The surface that this nanobody covers on its target, a DUF3006 domain-containing protein from Bacillota, has two parts: a group of strands bearing charged and hydrophobic side chains, and a helical stretch rich in leucine. All structures and outcomes here come from computational prediction, with no measurement of binding.

Target sequence: MRYIVDRQENGQFLLLGENGDRLLLSPDQINGRAHEGAVVDRSEDGVFTVNLEAEHTLRQEAKDTLQRLFQRSKDS

Starting nanobody: QVQLQESGGGLVQAGDSLRLSCAASGRTSGSAVMGWFRQAPGKEREFVAASWRGTYYRDSVKGRFTISRNNAKNTVYLQMNSLKPEDTAVYYCVAINPWAVINGDVGDEDAYWGQGTQVTVSS

This is the structural model for those sequences.
């Protein structure tokens, strides 16, 4: 299960899940150093781990999608 | 739910500048895609600019328009320089769930639209 760190409030991280779930986790509940916009993966065992490579990949995918979806131009 | 409030539109002359603002109220995701679309009379709504850990622009506005964002205030701005009559349109602010964009499947419930602000550029 994959999450994006939405923001940090009062020392806790608000995570937004791919399925729309919202979680509030403290830093000690996450393996790795989370930050706003980080990707956090939840394992089958319920362990939350920061995934820096996935963060880069998802940022690029969103950029590509925005460029395709919103830059409409017809040659005709 | 999320509500978007645009401001800063108006009537200006070609070559002038305007700065649009869009403030989000409610619990807007800090990782939301925020951006601007515009619609001129009789034309389809078209993408202008978006911000999500980077910026994206329609080719016809690159170098003239700059999108910026204050995540702490959930506010996005569009600085429009060197305005042309062709930029005349209603400008809509949008906030989109980033997962919908990543998945390539943006439905009605994934996007929130403002009411729009009129920009009119006379020659």

Numbering is sequential along each chain, and every substitution is in the binder. At the start, CDR1 hydrogen-bonds to target Asp6 and Arg7, CDR2 lies along the helix, and CDR3 touches both regions.

## Variant 1: positions 30, 53 and 104

This variant combines p.Gly30Arg, p.Arg53Phe and p.Gly104Gln. Gly30 hydrogen-bonds through its backbone to target Asp6, Arg53 bonds to the Glu36 backbone and packs against Gly37 and Arg59, and Gly104 grazes Thr65. Predicted affinity increases, and all three are carried forward.

Arg30 adds a salt bridge to target Glu36, Phe53 lies against Gly37 and Arg59 without the former charge repulsion, and Gln104 brushes Arg68 and Leu69. Better charge matching may contribute, but no single substitution can be credited.

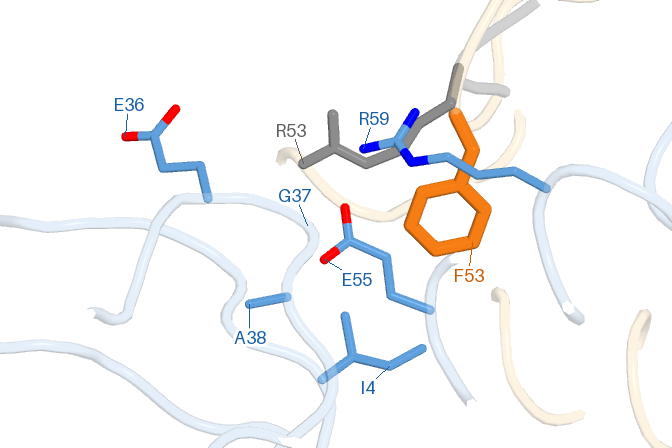
Close-up of p.Arg53Phe near Glu36, Gly37 and Arg59, with the old side chain gray, the new one orange and target residues blue. In every panel, a dashed line is a polar contact in that particular model; the text follows the consensus of the predictions, so the two can differ.

## Variant 2: position 104

The reversion p.Gln104Gly removes a side chain that only skims target Arg68 and Leu69. It is predicted to be harmless but no improvement, so Gln104 stays. Glycine again grazes Thr65, suggesting that the earlier gain came mainly from position 30, position 53 or both.

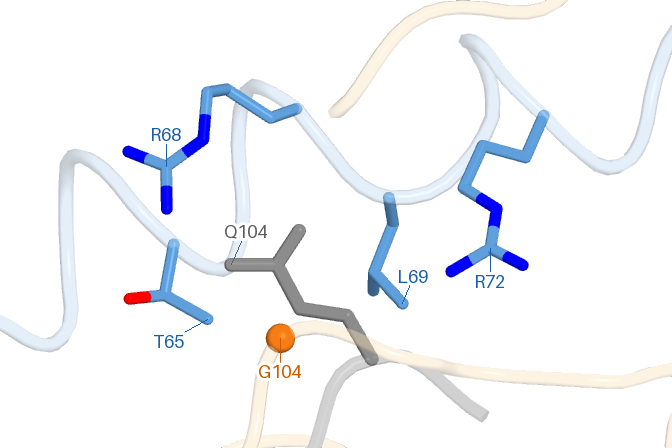
Position 104 in p.Gln104Gly, beside target Thr65, Arg68 and Leu69.

## Variant 3: positions 50, 56 and 96

Here p.Ala50Met, p.Tyr56Gln and p.Ile96Glu are made together. Ala50 scarcely reaches target Leu66, Tyr56 covers Ala62, Lys63 and Leu66, and Ile96 rests on Phe70. The calculation disfavors the set, and it is dropped.

The binder shifts: Met50 takes over the tyrosine's contacts, Gln56 bonds to the target's Arg59 backbone, and Glu96 meets Leu66. Polar groups may suit this hydrophobic face poorly, although the individual effects are inseparable.

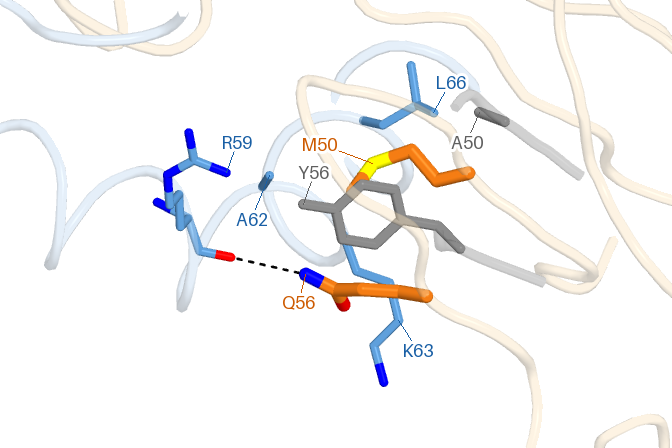
Substitutions p.Tyr56Gln and p.Ala50Met, with target Arg59, Ala62, Lys63 and Leu66.

## Variant 4: position 33

Substitution p.Val33Ile enlarges a residue in light contact with target Leu66. Predicted affinity is essentially unchanged, and valine is kept. Isoleucine packs against Leu66 while binder Tyr56 loses that contact, so one interaction may simply replace another.

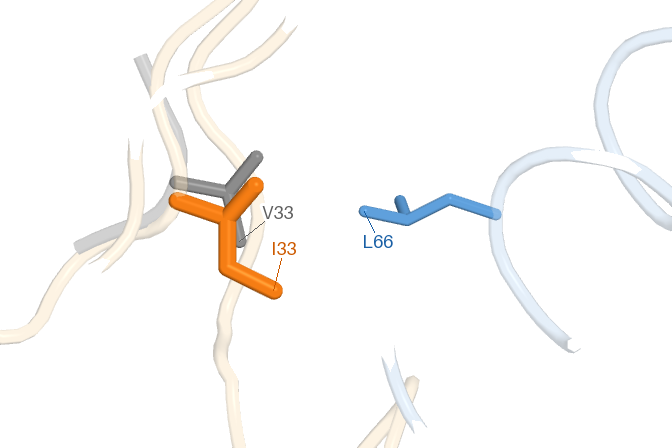
The p.Val33Ile site next to target Leu66.

## Variant 5: positions 31, 50 and 101

This variant carries p.Ser31Arg, p.Ala50Met and p.Val101Ser. Ser31 hydrogen-bonds to target Asp6 through backbone and side chain, Ala50 grazes Leu66, and Val101 packs against it. The combination is predicted to diminish binding and is discarded.

Arg31 gains a salt bridge to target Glu36 and Met50 contacts Leu66, but Ser101 hardly reaches the helix and the binder moves. Lost hydrophobic packing or crowding by the larger residues could be responsible.

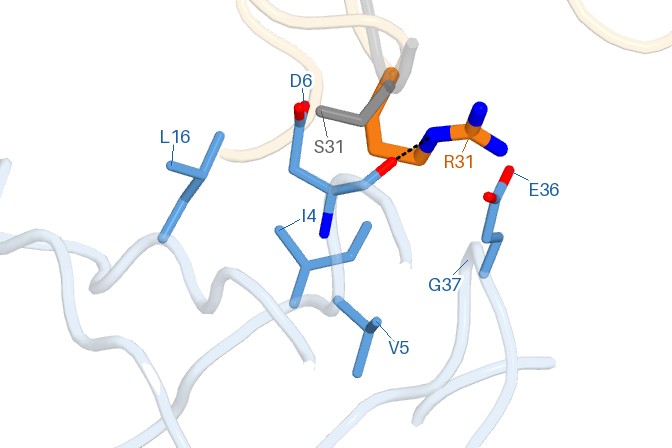
Substitution p.Ser31Arg among target Ile4, Asp6 and Glu36.

## Variant 6: position 56

With p.Tyr56Phe, the ring lying on target Ala62, Lys63 and Leu66 loses its hydroxyl. Predicted affinity increases greatly, making this the best design so far.

Phenylalanine touches the same residues, and binder Gln104 gains a hydrogen bond to the target's Thr65 backbone. A nonpolar ring may avoid the cost of stripping water from an unpaired hydroxyl, though the contacts do not explain so large a gain.

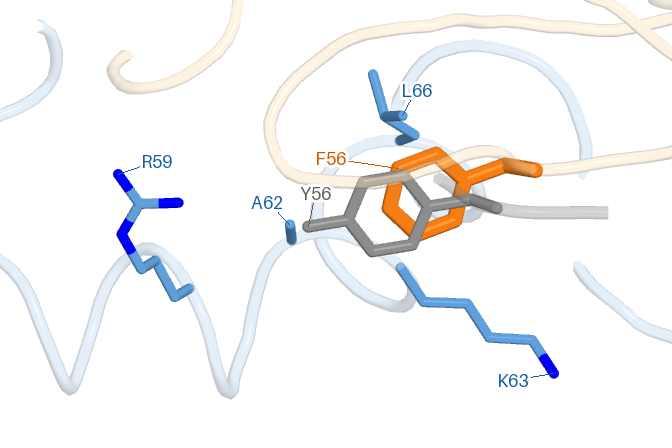
Substitution p.Tyr56Phe against target Ala62, Lys63 and Leu66.

## Variant 7: position 104

Gln104, which now bonds to the target's Thr65 backbone and leans on Arg68, is replaced in p.Gln104Lys. The change is computed to be strongly unfavorable and is rejected.

Lysine makes only glancing contact with target Glu61, Thr65 and Arg68, and the binder shifts. Since glycine was tolerated earlier, positive charge near Arg68 is a likelier cause than the lost hydrogen bond alone.

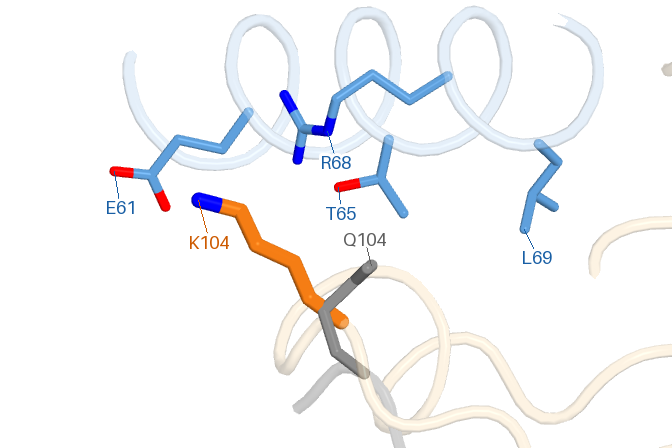
Substitution p.Gln104Lys near target Glu61, Thr65 and Arg68.

## Variant 8: position 53

Substitution p.Phe53Tyr adds a hydroxyl to the ring resting on target Leu58 and Arg59. It is predicted to boost binding and joins the best design so far.

Tyrosine preserves that packing and hydrogen-bonds to the backbone of target Gly37. Unlike the hydroxyl at position 56, this one has a partner, which probably explains the opposite preference.

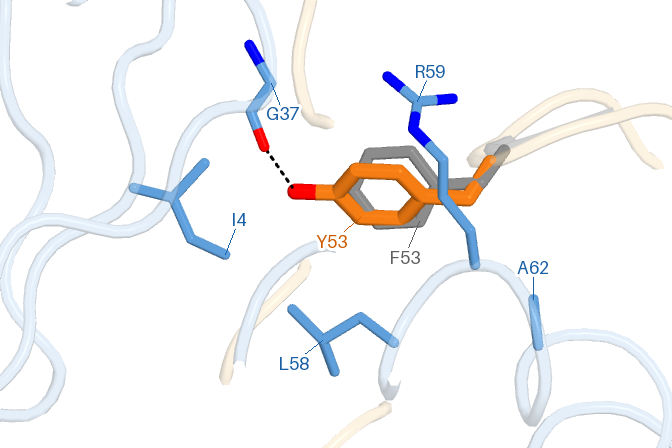
Substitution p.Phe53Tyr beside target Gly37, Leu58 and Arg59.

## Variant 9: positions 30, 31 and 101

Next come p.Arg30Ser, p.Ser31Thr and p.Val101Ile. Arg30 lies against target Asp6 and Arg7, Ser31 bonds to Asp6, and Val101 touches Leu69. Predicted affinity decreases sharply, so none is retained.

The bonds to target Asp6 survive, Thr31 reaches Ile4 and Ile101 adds Leu66. However, Ser30 no longer covers Arg7, and binder Gln104 loses its bond to Thr65. These losses may matter, but the cause is not isolated.

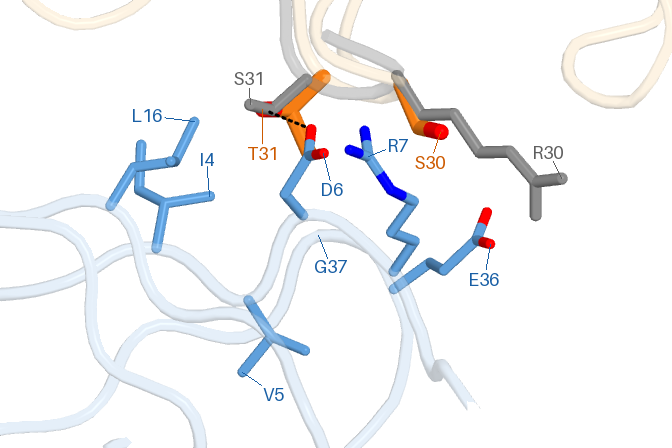
Substitutions p.Ser31Thr and p.Arg30Ser, with target Ile4, Asp6 and Arg7.

## Variant 10: position 33

In p.Val33Leu, the valine being replaced now packs against target Leu66 and Phe70. The calculation shows no clear preference, and valine remains. Leucine contacts the same residues, so this site appears to accept several aliphatic shapes.

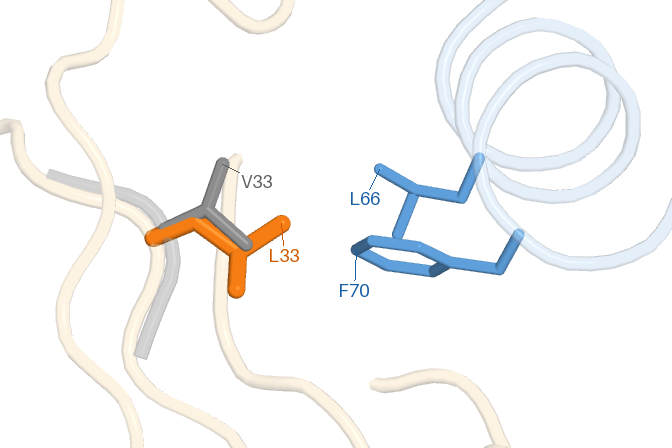
Substitution p.Val33Leu facing target Leu66 and Phe70.

## Variant 11: position 104

Substitution p.Gln104Glu puts an acid in place of the amide bonded to the target's Thr65 backbone. The computed effect is neutral, and glutamine stays. Glutamate trades that bond for a salt bridge to Arg68, perhaps an even exchange. Its tolerance supports the idea that lysine's charge was the problem.

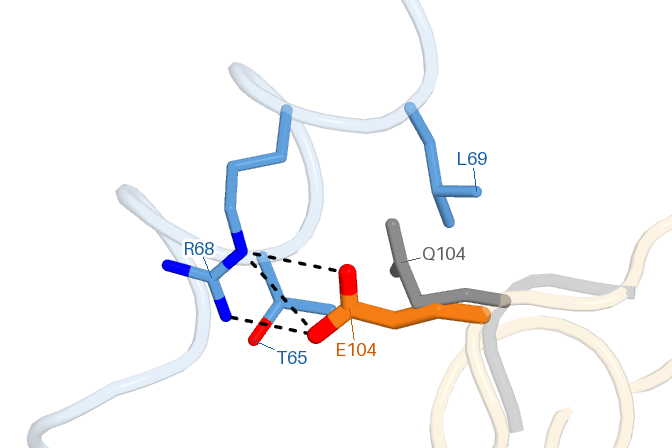
Substitution p.Gln104Glu with target Thr65, Arg68 and Leu69.

## Variant 12: position 29

Ser29 hydrogen-bonds to target Asp6, and p.Ser29Thr gives it a methyl group. Predicted binding holds steady, so serine is kept. Threonine loses the bond but packs against Asp6 and Leu16, which may compensate.

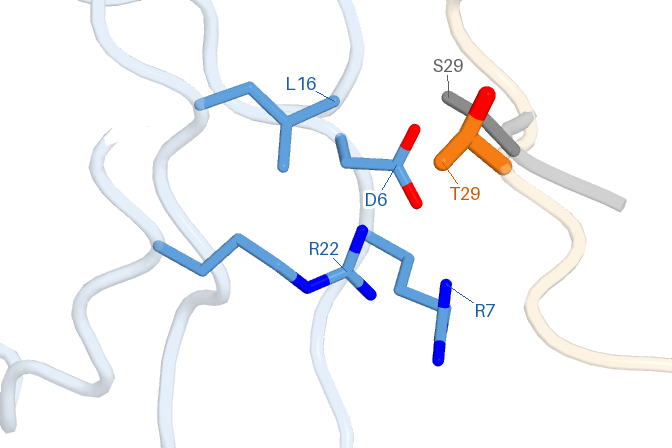
The p.Ser29Thr site near target Asp6 and Leu16.

## Variant 13: positions 29, 30 and 101

This variant joins p.Ser29Phe, p.Arg30Lys and p.Val101Phe, replacing residues that touch target Asp6, both Asp6 and Arg7, and Leu69, respectively. It is predicted to be very harmful and is set aside.

Phe29 spreads over target Asp6, Leu16 and Arg22, Lys30 pairs with Glu36, and Phe101 covers the helix from Ala62 to Leu69. Yet the binder shifts, and its Val33 leaves Leu66. The new rings may be too bulky, although neither is tested alone.

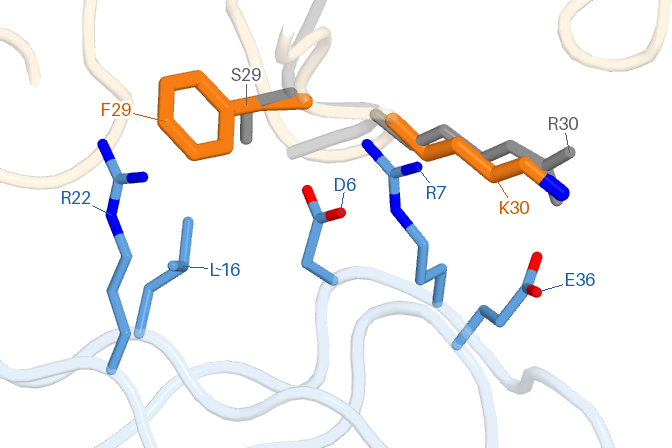
Substitutions p.Arg30Lys and p.Ser29Phe, with target Asp6, Leu16, Arg22 and Glu36.

## Variant 14: position 27

Substitution p.Arg27Ser removes an arginine that pairs with target Glu9 but sits near Arg7. Predicted affinity stays about level, and arginine is retained. Serine merely brushes target Arg22; the lost attraction and relieved repulsion may cancel.

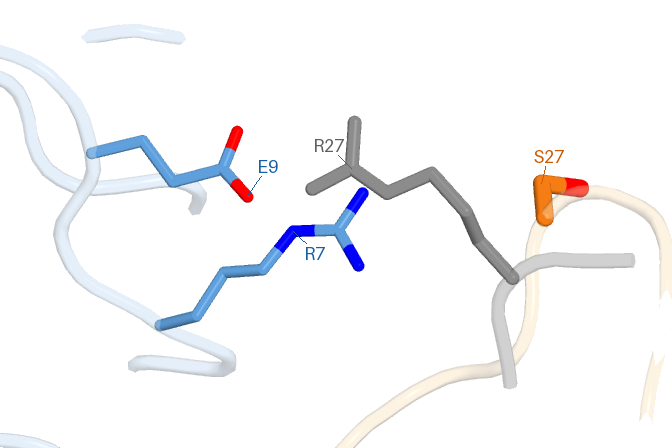
Substitution p.Arg27Ser beside target Arg7 and Glu9.

## Variant 15: position 31

Here p.Ser31Thr alone alters the serine bonded to target Asp6. It is computed to be harmless, without clear benefit, and is not adopted. Threonine keeps the hydrogen bonding and adds contact with Ile4. The loss in variant 9 therefore probably involves p.Arg30Ser, p.Val101Ile or the combination.

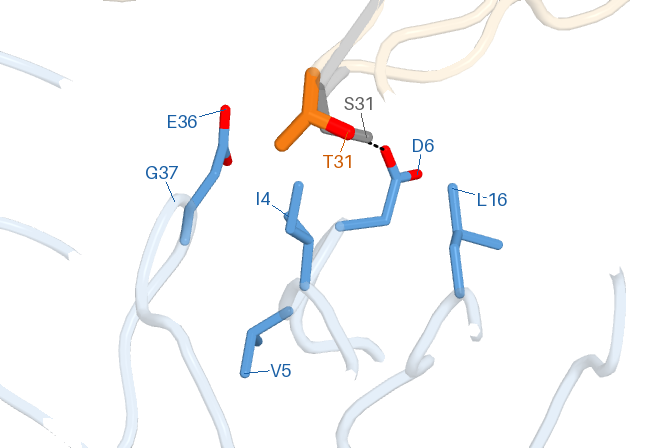
Substitution p.Ser31Thr with target Ile4 and Asp6.

## Variant 16: position 30

Substitution p.Arg30His changes the residue lying over target Asp6 and Arg7. The calculation neither favors nor disfavors it, so arginine stays. Histidine preserves that packing and the backbone bond to Asp6, and also hydrogen-bonds to Glu36. A full positive charge thus seems unnecessary.

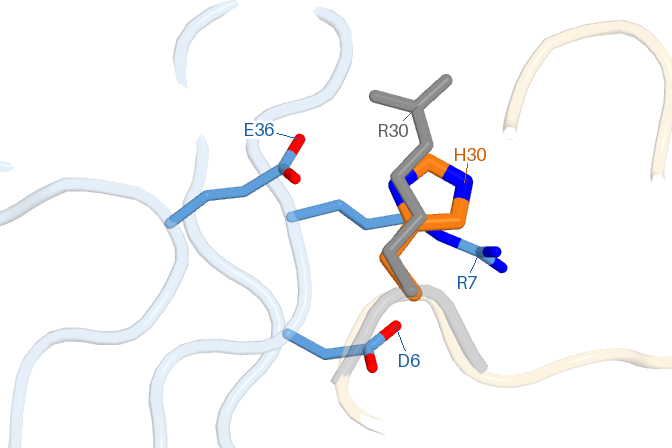
Substitution p.Arg30His among target Asp6, Arg7 and Glu36.

## What the predictions favor

The best design overall is variant 8, carrying p.Gly30Arg, p.Arg53Tyr, p.Tyr56Phe and p.Gly104Gln. Its predicted binding is far better than that of the start, and its interface is modelled with confidence.

Final nanobody: QVQLQESGGGLVQAGDSLRLSCAASGRTSRSAVMGWFRQAPGKEREFVAASWYGTFYRDSVKGRFTISRNNAKNTVYLQMNSLKPEDTAVYYCVAINPWAVINQDVGDEDAYWGQGTQVTVSS

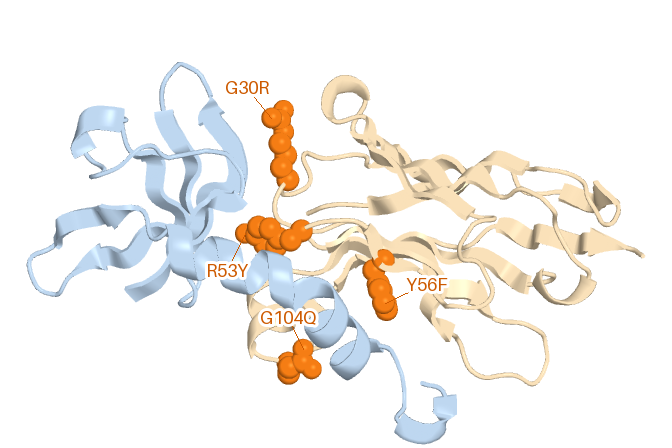
The final complex, with the target pale blue, the binder pale orange and side chains that differ from the start as orange spheres.

On the strands, the predictions favor a CDR1 that hydrogen-bonds to target Asp6 and Arg7, with serine or threonine at binder positions 29 and 31 and arginine or histidine at 30. Binder Trp99, never varied, covers target Arg2 through Ile4, Gly17 and Glu18.

Along the helix, target Leu66, Leu69 and Phe70 are met by hydrophobic binder residues, including an aliphatic side chain at 33, Ile96 and Val101. The clearest computed preferences are phenylalanine at 56, against target Lys63 and Leu66, and tyrosine at 53, where a hydroxyl can reach the Gly37 backbone.

The predictions argue against lysine at binder position 104, near target Arg68, where neutral and acidic residues are tolerated. Polar replacements at 56 and 96, methionine at 50 and changes to Val101 also warrant caution, although these appear only within disfavored combinations.